# Editing a minibinder against an ORF6C domain-containing protein

## How the starting design sits

We begin with a 65-residue minibinder resting against an ORF6C domain-containing protein, or possibly just one domain of it. Every structure and every change in binding here is a computational prediction, and none has been observed in an experiment.

Here is the target: MKNELLESVTDVTQEDILIQVLENQKQLKQQQKSLESDVDYLKNEQPVNPSVCLDLERIRKKKVIDILGGKDSPAYRDSHFARSVFAQAAKDFKDHFRIPRYDLLKRKDELNAYEYWRNWEPNTNTKICIKTKNKQLELFGGLL

And here is the starting binder: PPPSPSKPRKLRRLLRILRRYQAGRQGEEYEDEEADEEDEDLLKGMDDDEMRDFMFYLWDDILDD

Predicted complex (target, then binder):
């Protein structure tokens, strides 16, 4: 008689223990998800790796060369003017991402940095000057 | 083919600009009889990233000769 009551109490206790174990397991999985999110956040605050820095440097240089009209263009061959356009690109990028150096770009901004160079243009006065310098070569170079 | 006569001149300019930038970074005075006023104006306000870009620009010009 008392053994049947003890077995009944033991069965309920075993079910309660199993429920508690499953609830603890679910809570541990939720904690693991939260830790993974925190680790991802901390990784994204780190600087981009050096290979990305080199890739962005290549893209930046190609962008500025293309805007100047290519390596054979009068605008590119004017070293003072070319330097000023490279400097404008550097300043615009660093101001947008709020970094003092290219190698401090955060990993979270990596994709935005690639997109930035796709859309970057020099200021209006610089664009006018590029066209004027390169148009003078077309008129006097006799390429026709 | 014989080397372009402008290559040694372009290389000397590159090295002169680099030496002047390094001296200015360290706060040292730099005297060079070959100094050019245009080169001094180019260095005003230049940071290390801009200097790296300009050195590659000058180097590409040398290689294209």
């Amino acid at each position: 008689m008392k053994n049947e009551l003890l077995e009944s109490v033991t069965d309920v206790t075993q079910e309660d223990i199993l429920i508690q174990v499953l609830e603890n397991q679910k809570q541990l999985k939720q904690q693991q998800k939260s830790l993974e999110s925190d680790v991802d956040y901390l990784k994204n605050e780190q600087p981009v790796n050096p290979s990305v820095c080199l890739d962005l440097e290549r893209i930046r240089k190609k962008k500025v060369i293309d805007i100047l009209g290519g390596k054979d263009s009068p605008a590119y061959r004017d070293s003072h003017f070319a330097r000023s356009v490279f400097a404008q690109a550097a300043k615009d990028f660093k101001d947008h991402f709020r970094i003092p150096r290219y190698d401090l770009l955060k990993r979270k901004d990596e994709l935005n940095a690639y997109e930035y160079w796709r859309n970057w243009e020099p200021n209006t006065n610089t664009k006018i000057c590029i066209k004027t310098k390169n148009k003078q070569l077309e008129l006097f170079g006799g390429l026709l | 083919p014989p080397p372009s006569p402008s290559k040694p001149r372009k290389l000397r300019r590159l090295l002169r600009i680099l030496r002047r930038y390094q001296a200015g970074r360290q706060g040292e005075e730099y005297e060079d009889e070959e100094a050019d006023e245009e080169d001094e104006d180019l260095l005003k306000g230049m940071d290390d990233d801009e200097m790296r870009d300009f050195m590659f620009y000058l180097w590409d010009d040398i290689l294209d000769d």

The binder presents its second and third helices, and the loop between them, to a largely helical surface rich in lysine and arginine. From helix 2, E38 and L42 lie against the target's H80. The binder's L42, M46, E50 and F54 gather around the target's R83, while D47 and D49 pair with the target's K94.

Farther along helix 3, the binder's F56 leans on the target's K61, and Y57 settles among the target's Y76, S79 and A82. Both chains are numbered from their own beginnings, so listen for whose residue is whose.

In each round, a script edits the best design so far, which we will call the parent sequence, and we compare the variant with that parent.

## Helix 3 and the loop before it

Round 1 makes two edits, D53E and D60Y. The binder's D53 forms a salt bridge with the target's R60, close to the target's like-charged E57, and D60 pairs with the target's K71. This variant is predicted to be a much weaker binder than the parent sequence. The model cannot place it reliably, so we have no new contacts to inspect. Lengthening one acid and removing another may upset the charge pairing, but we cannot divide the blame. The parent stays.

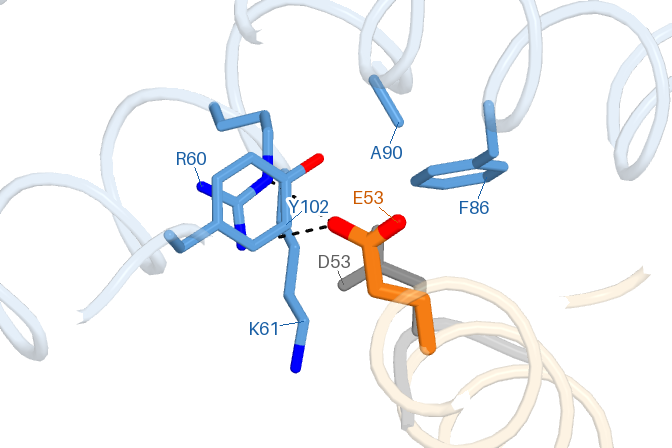
D53E is shown with the target's R60, K61, F86, A90 and Y102, with the old side chain in gray, the new one in orange and target residues in blue. Throughout, dashed lines are the polar contacts of just the one model drawn; only those that persist from model to model count as bonds in the text.

Round 2 tries F54Y, at a ring that lies against the target's R83. Per the model, binding moves downward, and the edit is dropped. Tyrosine still rests on R83, but the binder's E50 loses its salt bridge to that arginine, and E38 loses a backbone hydrogen bond with the target's H80. The added hydroxyl may disturb how these neighbors fit together.

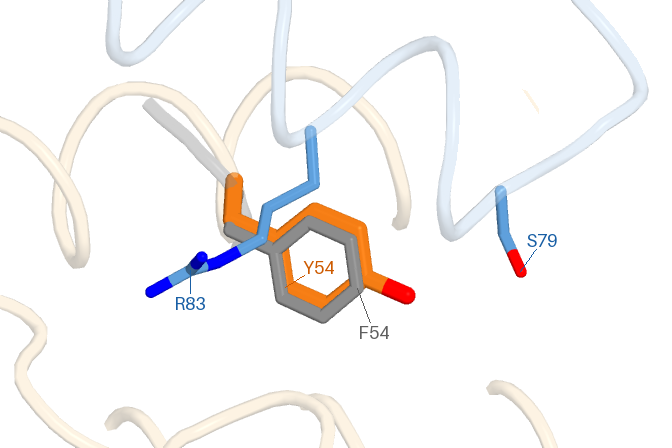
F54Y is shown with the target's S79 and R83.

Round 3 is K44R, in the loop, where lysine only grazes the target's R83. The edit is predicted to be binding-neutral and is not kept. Arginine is just as peripheral, so trading one positive charge for another probably changes little.

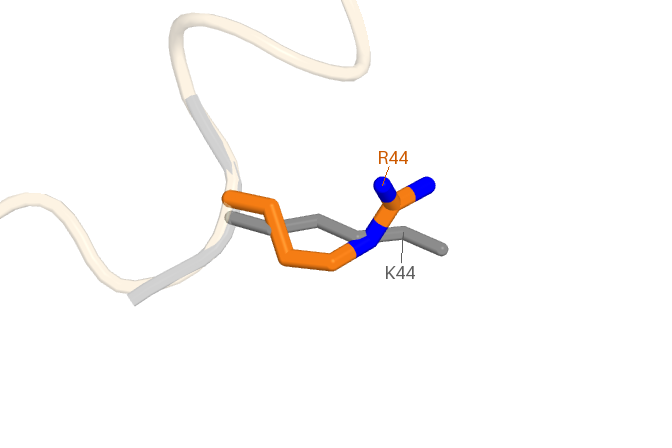
K44R is shown, with no target residue near enough to draw.

Round 4 brings D64W, where the aspartate only brushes the target's K71. This is likely a wash, and the parent stands. Tryptophan hydrogen-bonds to the target's D72 and lies against R77, and more contacts appear along helix 3. Notice that a richer set of contacts need not mean better predicted binding.

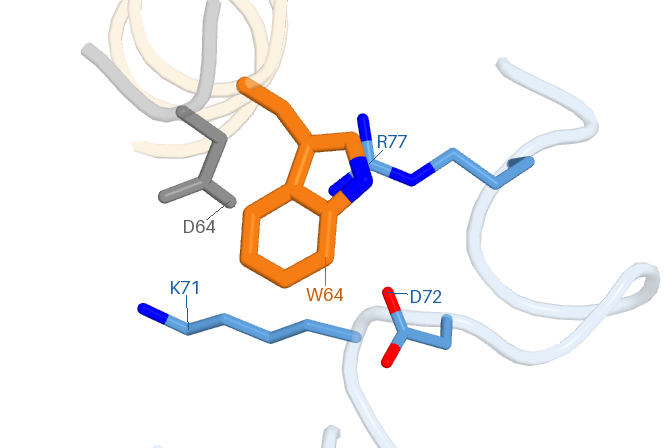
D64W is shown with the target's K71, D72 and R77.

## Around the target's K61, R83 and A87

Round 5 combines D41E and F56W. The binder's D41 has no lasting contact with the target, while F56 rests on the target's K61. The variant is a stronger predicted binder and becomes the parent sequence. E41 remains uninvolved, but W56 now reaches the target's I65 and F86 as well as K61. The larger ring plausibly covers more nonpolar surface, offsetting the loss of the binder's R52 salt bridge and E38 backbone hydrogen bond. Still, neither edit is tested alone.

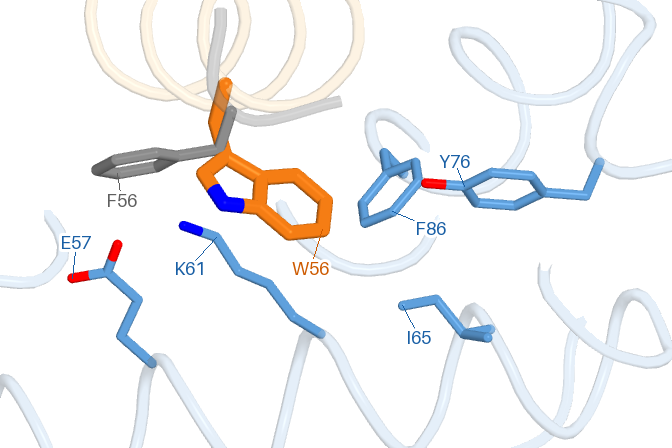
F56W is shown with the target's E57, K61, I65, Y76 and F86.

Round 6 pairs Q26A with E50A. Q26, in helix 1, makes no steady contact, whereas E50 forms a salt bridge with the target's R83 and touches A87. Computed binding moves downward, so we keep the parent. Neither alanine holds on to the target. Losing an acid beside a basic surface is the natural suspect, although Q26A could contribute.

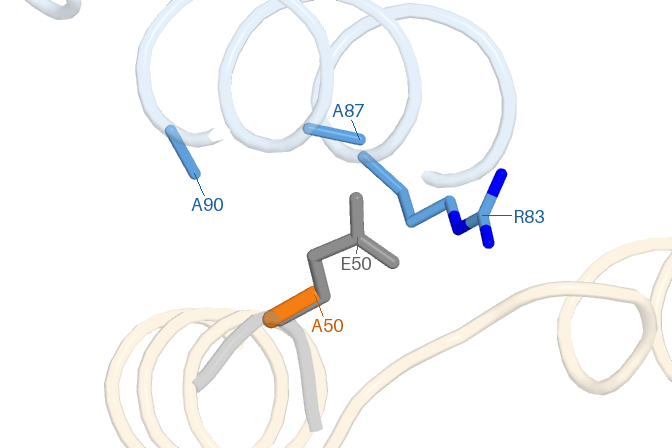
E50A is shown with the target's R83, A87 and A90.

Round 7 makes P8E and M46I. P8, in helix 1, has no regular partner on the target, and the loop's M46 lies against the target's R83. Together the edits are predicted to favor binding, and both are carried forward. E8 finds no steady partner, and I46 touches R83 as methionine did, so the contacts do not explain the gain. A steadier helix or loop is one possibility.

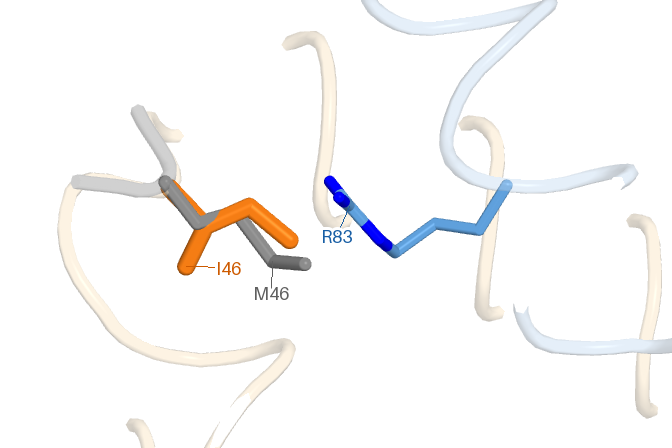
M46I is shown with the target's R83.

Round 8 takes E50A together with R52Y. In this parent, E50 touches the target's A87, and R52 has no stable contact. The pair is likely a setback and is discarded. A50 still reaches A87, and Y52 lies against the target's E57 and hydrogen-bonds to it. Other contacts appear too, but the binder's W56 loses touch with the target's I65. That loss, or the missing negative charge, may outweigh the additions.

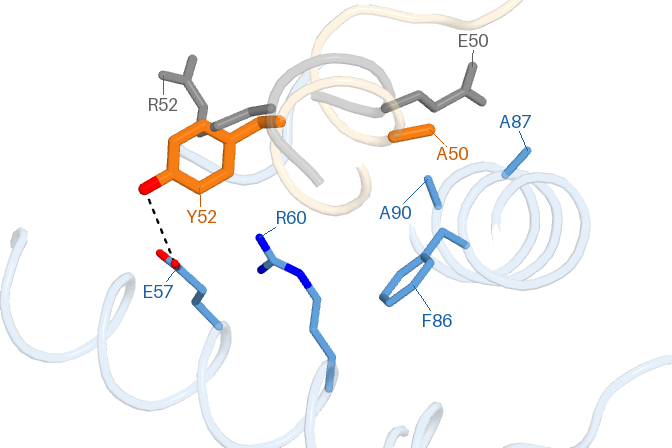
E50A and R52Y are shown with the target's E57, R60, F86, A87 and A90.

## Helix 1 and the approach to H80

Round 9 is Q22E, at a helix 1 position with no sustained target contact. The variant is predicted to bind about as well as the parent sequence, which stays. Glutamate makes no steady contact either, suggesting that extra negative charge does little without a partner.

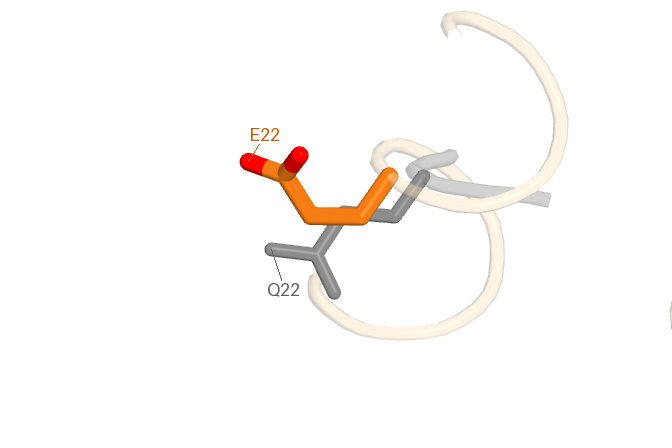
Q22E is shown, with no target residue within drawing range.

Round 10 joins E33P to E50A. E33 sits in a loop without a steady target partner, and E50 rests on the target's A87. According to the model, binding falls, and the edits are set aside. Neither new residue engages the target, though the binder's D53 gains contact with the target's F86. E50A has now accompanied three different edits, with a predicted loss each time. That points toward E50 mattering, without isolating it.

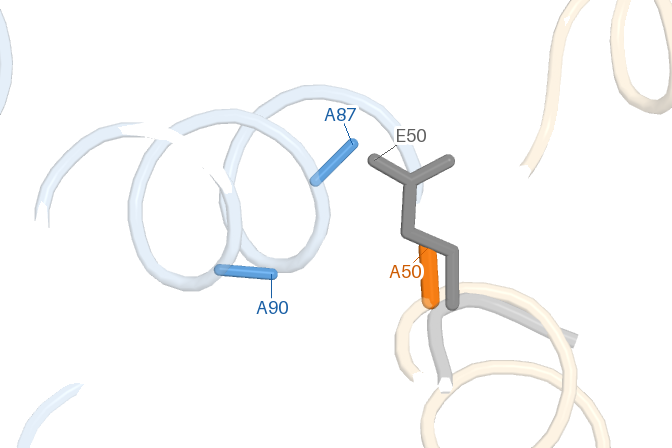
E50A is shown with the target's A87 and A90.

Round 11 revisits Q22E and adds E38D. Q22 is out of steady contact, while E38 lies against the target's H80. The combination is computed to be binding-neutral, so the parent is unchanged. E22 stays unengaged and D38 still reaches H80, so the shorter acid seems sufficient.

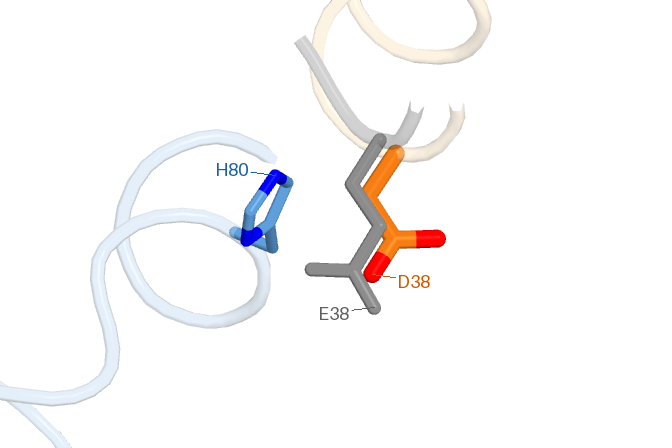
E38D is shown with the target's H80.

## Around the target's K71, Y76 and R77

Round 12 makes Y57I and D60K. The binder's Y57 hydrogen-bonds to the backbone of the target's Y76 and nestles against Y76, S79 and A82, while D60 pairs with the target's K71. This is likely a large setback, and we discard it. Isoleucine touches the target's S79, A82, R83 and F86 but gives up Y76 and the hydrogen bond. K60 puts a positive charge beside the target's K71. Either change could be costly, and a charge reversal would fit the trouble we saw when D60 was replaced in round 1.

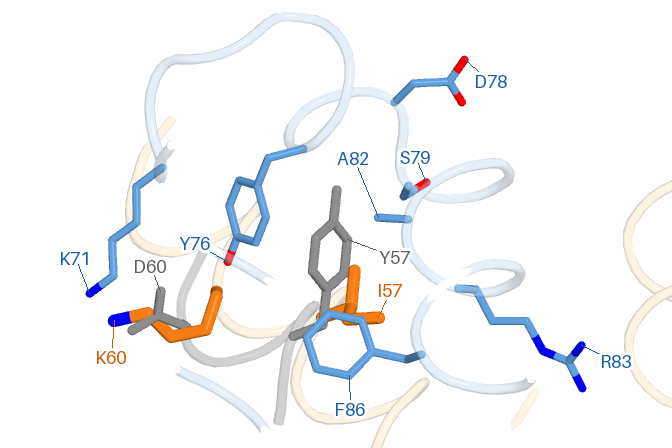
Y57I and D60K are shown with the target's K71, Y76, D78, S79, A82, R83 and F86.

Round 13 tries D39Y and D61S. In the current parent, D39 hydrogen-bonds to the target's H80, and D61 forms a salt bridge with the target's R77. The variant is a far weaker predicted binder and goes no further. No trustworthy bound arrangement emerges. Removing acids from separate parts of the interface may cost too much anchoring, though we cannot say which matters more.

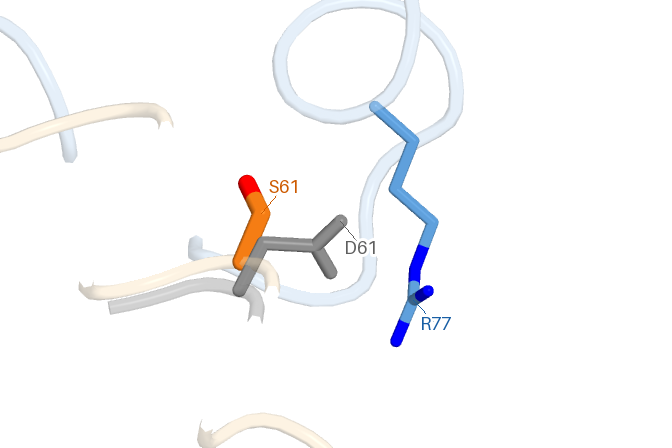
D61S is shown with the target's R77.

## The target's S79, H80 and R83

Round 14 is a single edit, L42D, where leucine lies against the target's H80 and R83. Modelled binding moves upward, and this becomes the parent sequence. Aspartate stays against both residues while adding a hydrogen bond to H80 and a salt bridge to R83. Leucine can only offer these polar side chains a surface, whereas a carboxylate can also complement their chemistry, which probably explains the gain.

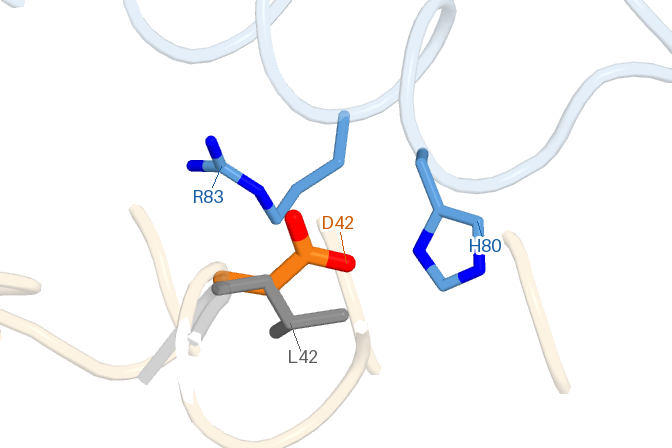
L42D is shown with the target's H80 and R83.

Round 15 combines Q26A with D42L. Q26 has no steady partner, and D42 makes the polar links to H80 and R83 that we just described. The edits are predicted to disfavor binding, and the parent remains. A26 stays unengaged, and leucine keeps the packing but loses those links. Among other shifts, the binder's E50 loses a salt bridge it has formed with the target's K91. The result is consistent with undoing round 14.

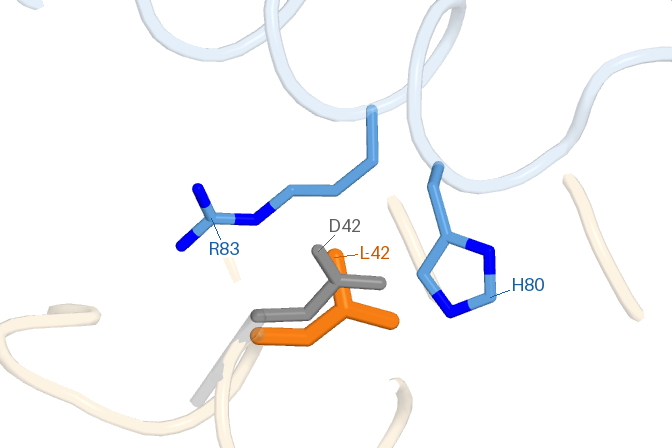
D42L is shown with the target's H80 and R83.

Round 16 tries I17L, a helix 1 residue with no lasting target contact. It is likely a wash and is not adopted. Leucine is similarly uninvolved, as we might expect from so conservative a swap. The binder's K10 no longer sits near the target's like-charged R77, but that brings no evident benefit.

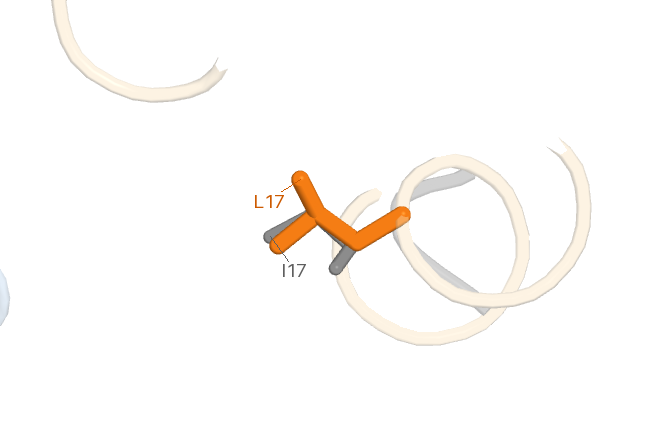
I17L is shown, with no target residue close enough to appear.

Round 17 pairs R13K with D42L. R13 hydrogen-bonds to the target's S79, and D42 bonds with the target's H80 and R83. The variant is a weaker binder in the model, so the parent holds. K13 preserves the bond to S79, while L42 again offers only packing. The binder's E38 also loses a hydrogen bond to H80, and E50 its bridge to K91. Losing the aspartate is a likely cause, although R13K may share responsibility.

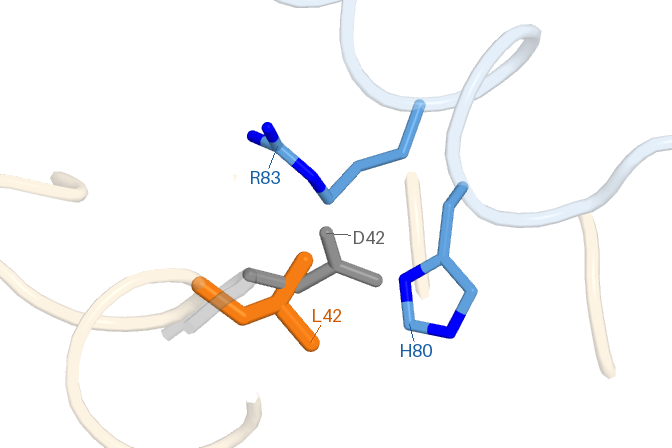
D42L is shown with the target's H80 and R83.

Round 18 makes R13K and Y21F, both in helix 1. R13 bonds to the target's S79, and Y21 has no steady target contact. Predicted binding drops sharply, and neither edit is kept. K13 hydrogen-bonds to both S79 and H80, F21 stays unengaged, and the binder's D42 gains a backbone hydrogen bond with R83. These contacts do not account for the drop. The tyrosine hydroxyl or the arginine might support the binder's own fold, but that is a guess.

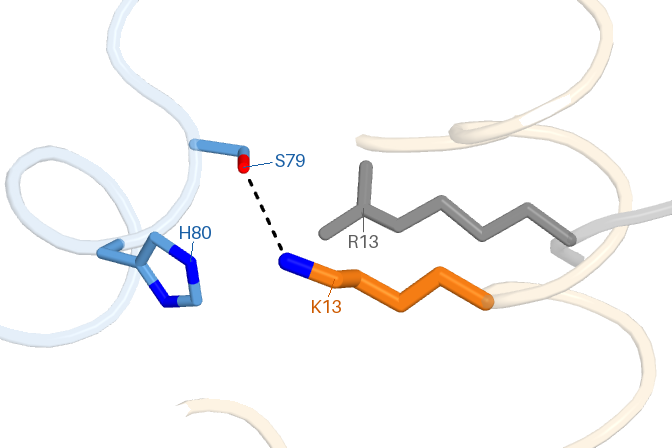
R13K is shown with the target's S79 and H80.

Round 19 tests E38D alone, where E38 now both touches the target's H80 and hydrogen-bonds to it. The edit is predicted to be binding-neutral, and the parent stays. Aspartate keeps the contact but not the hydrogen bond, so that bond appears dispensable.

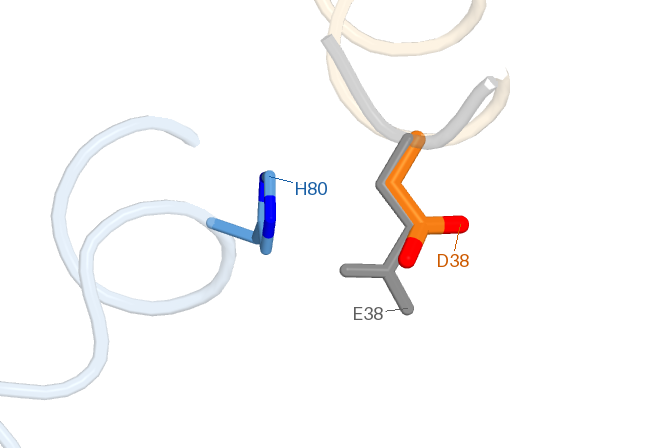
E38D is shown with the target's H80.

## What this target wants

The best design overall comes from round 14 and carries P8E, D41E, L42D, M46I and F56W. It is predicted to bind far better than the starting design, and the model is confident about its interface.

Here is its sequence: PPPSPSKERKLRRLLRILRRYQAGRQGEEYEDEEADEEDEEDLKGIDDDEMRDFMWYLWDDILDD

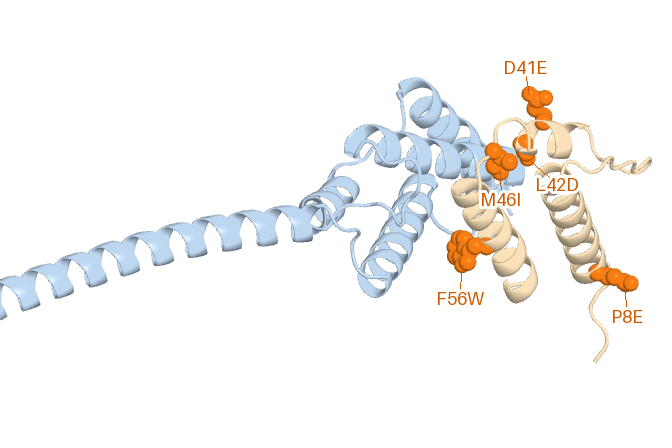
The final complex is shown with the target in pale blue, the binder in pale orange and the side chains that differ from the start as orange spheres.

The predictions favor acids placed directly against the target's basic residues. The clearest case is the binder's D42, facing H80 and R83. The binder's D47 and D49 meet K94, E50 meets K91, D53 meets R60, D60 meets K71, and D61 meets R77. The case for these is less direct, since D47 and D49 are never edited and the others change only in pairs. At binder position 38, either acid serves.

Among those charges, the predictions favor aromatic rings on helix 3: phenylalanine at 54 against the target's R83, tryptophan at 56 across K61, I65 and F86, and tyrosine at 57 reaching the backbone of Y76.

They argue against stripping interface acids, facing the target's K71 with a positive charge, adding a hydroxyl at binder position 54, or returning to leucine at 42. They also urge care with the binder's R13 and Y21, where mild-looking edits together carry a large predicted cost. Extra bulk at 64 or charge at 22 earns no predicted gain, so what seems to count is a side chain matched to the target residues it faces.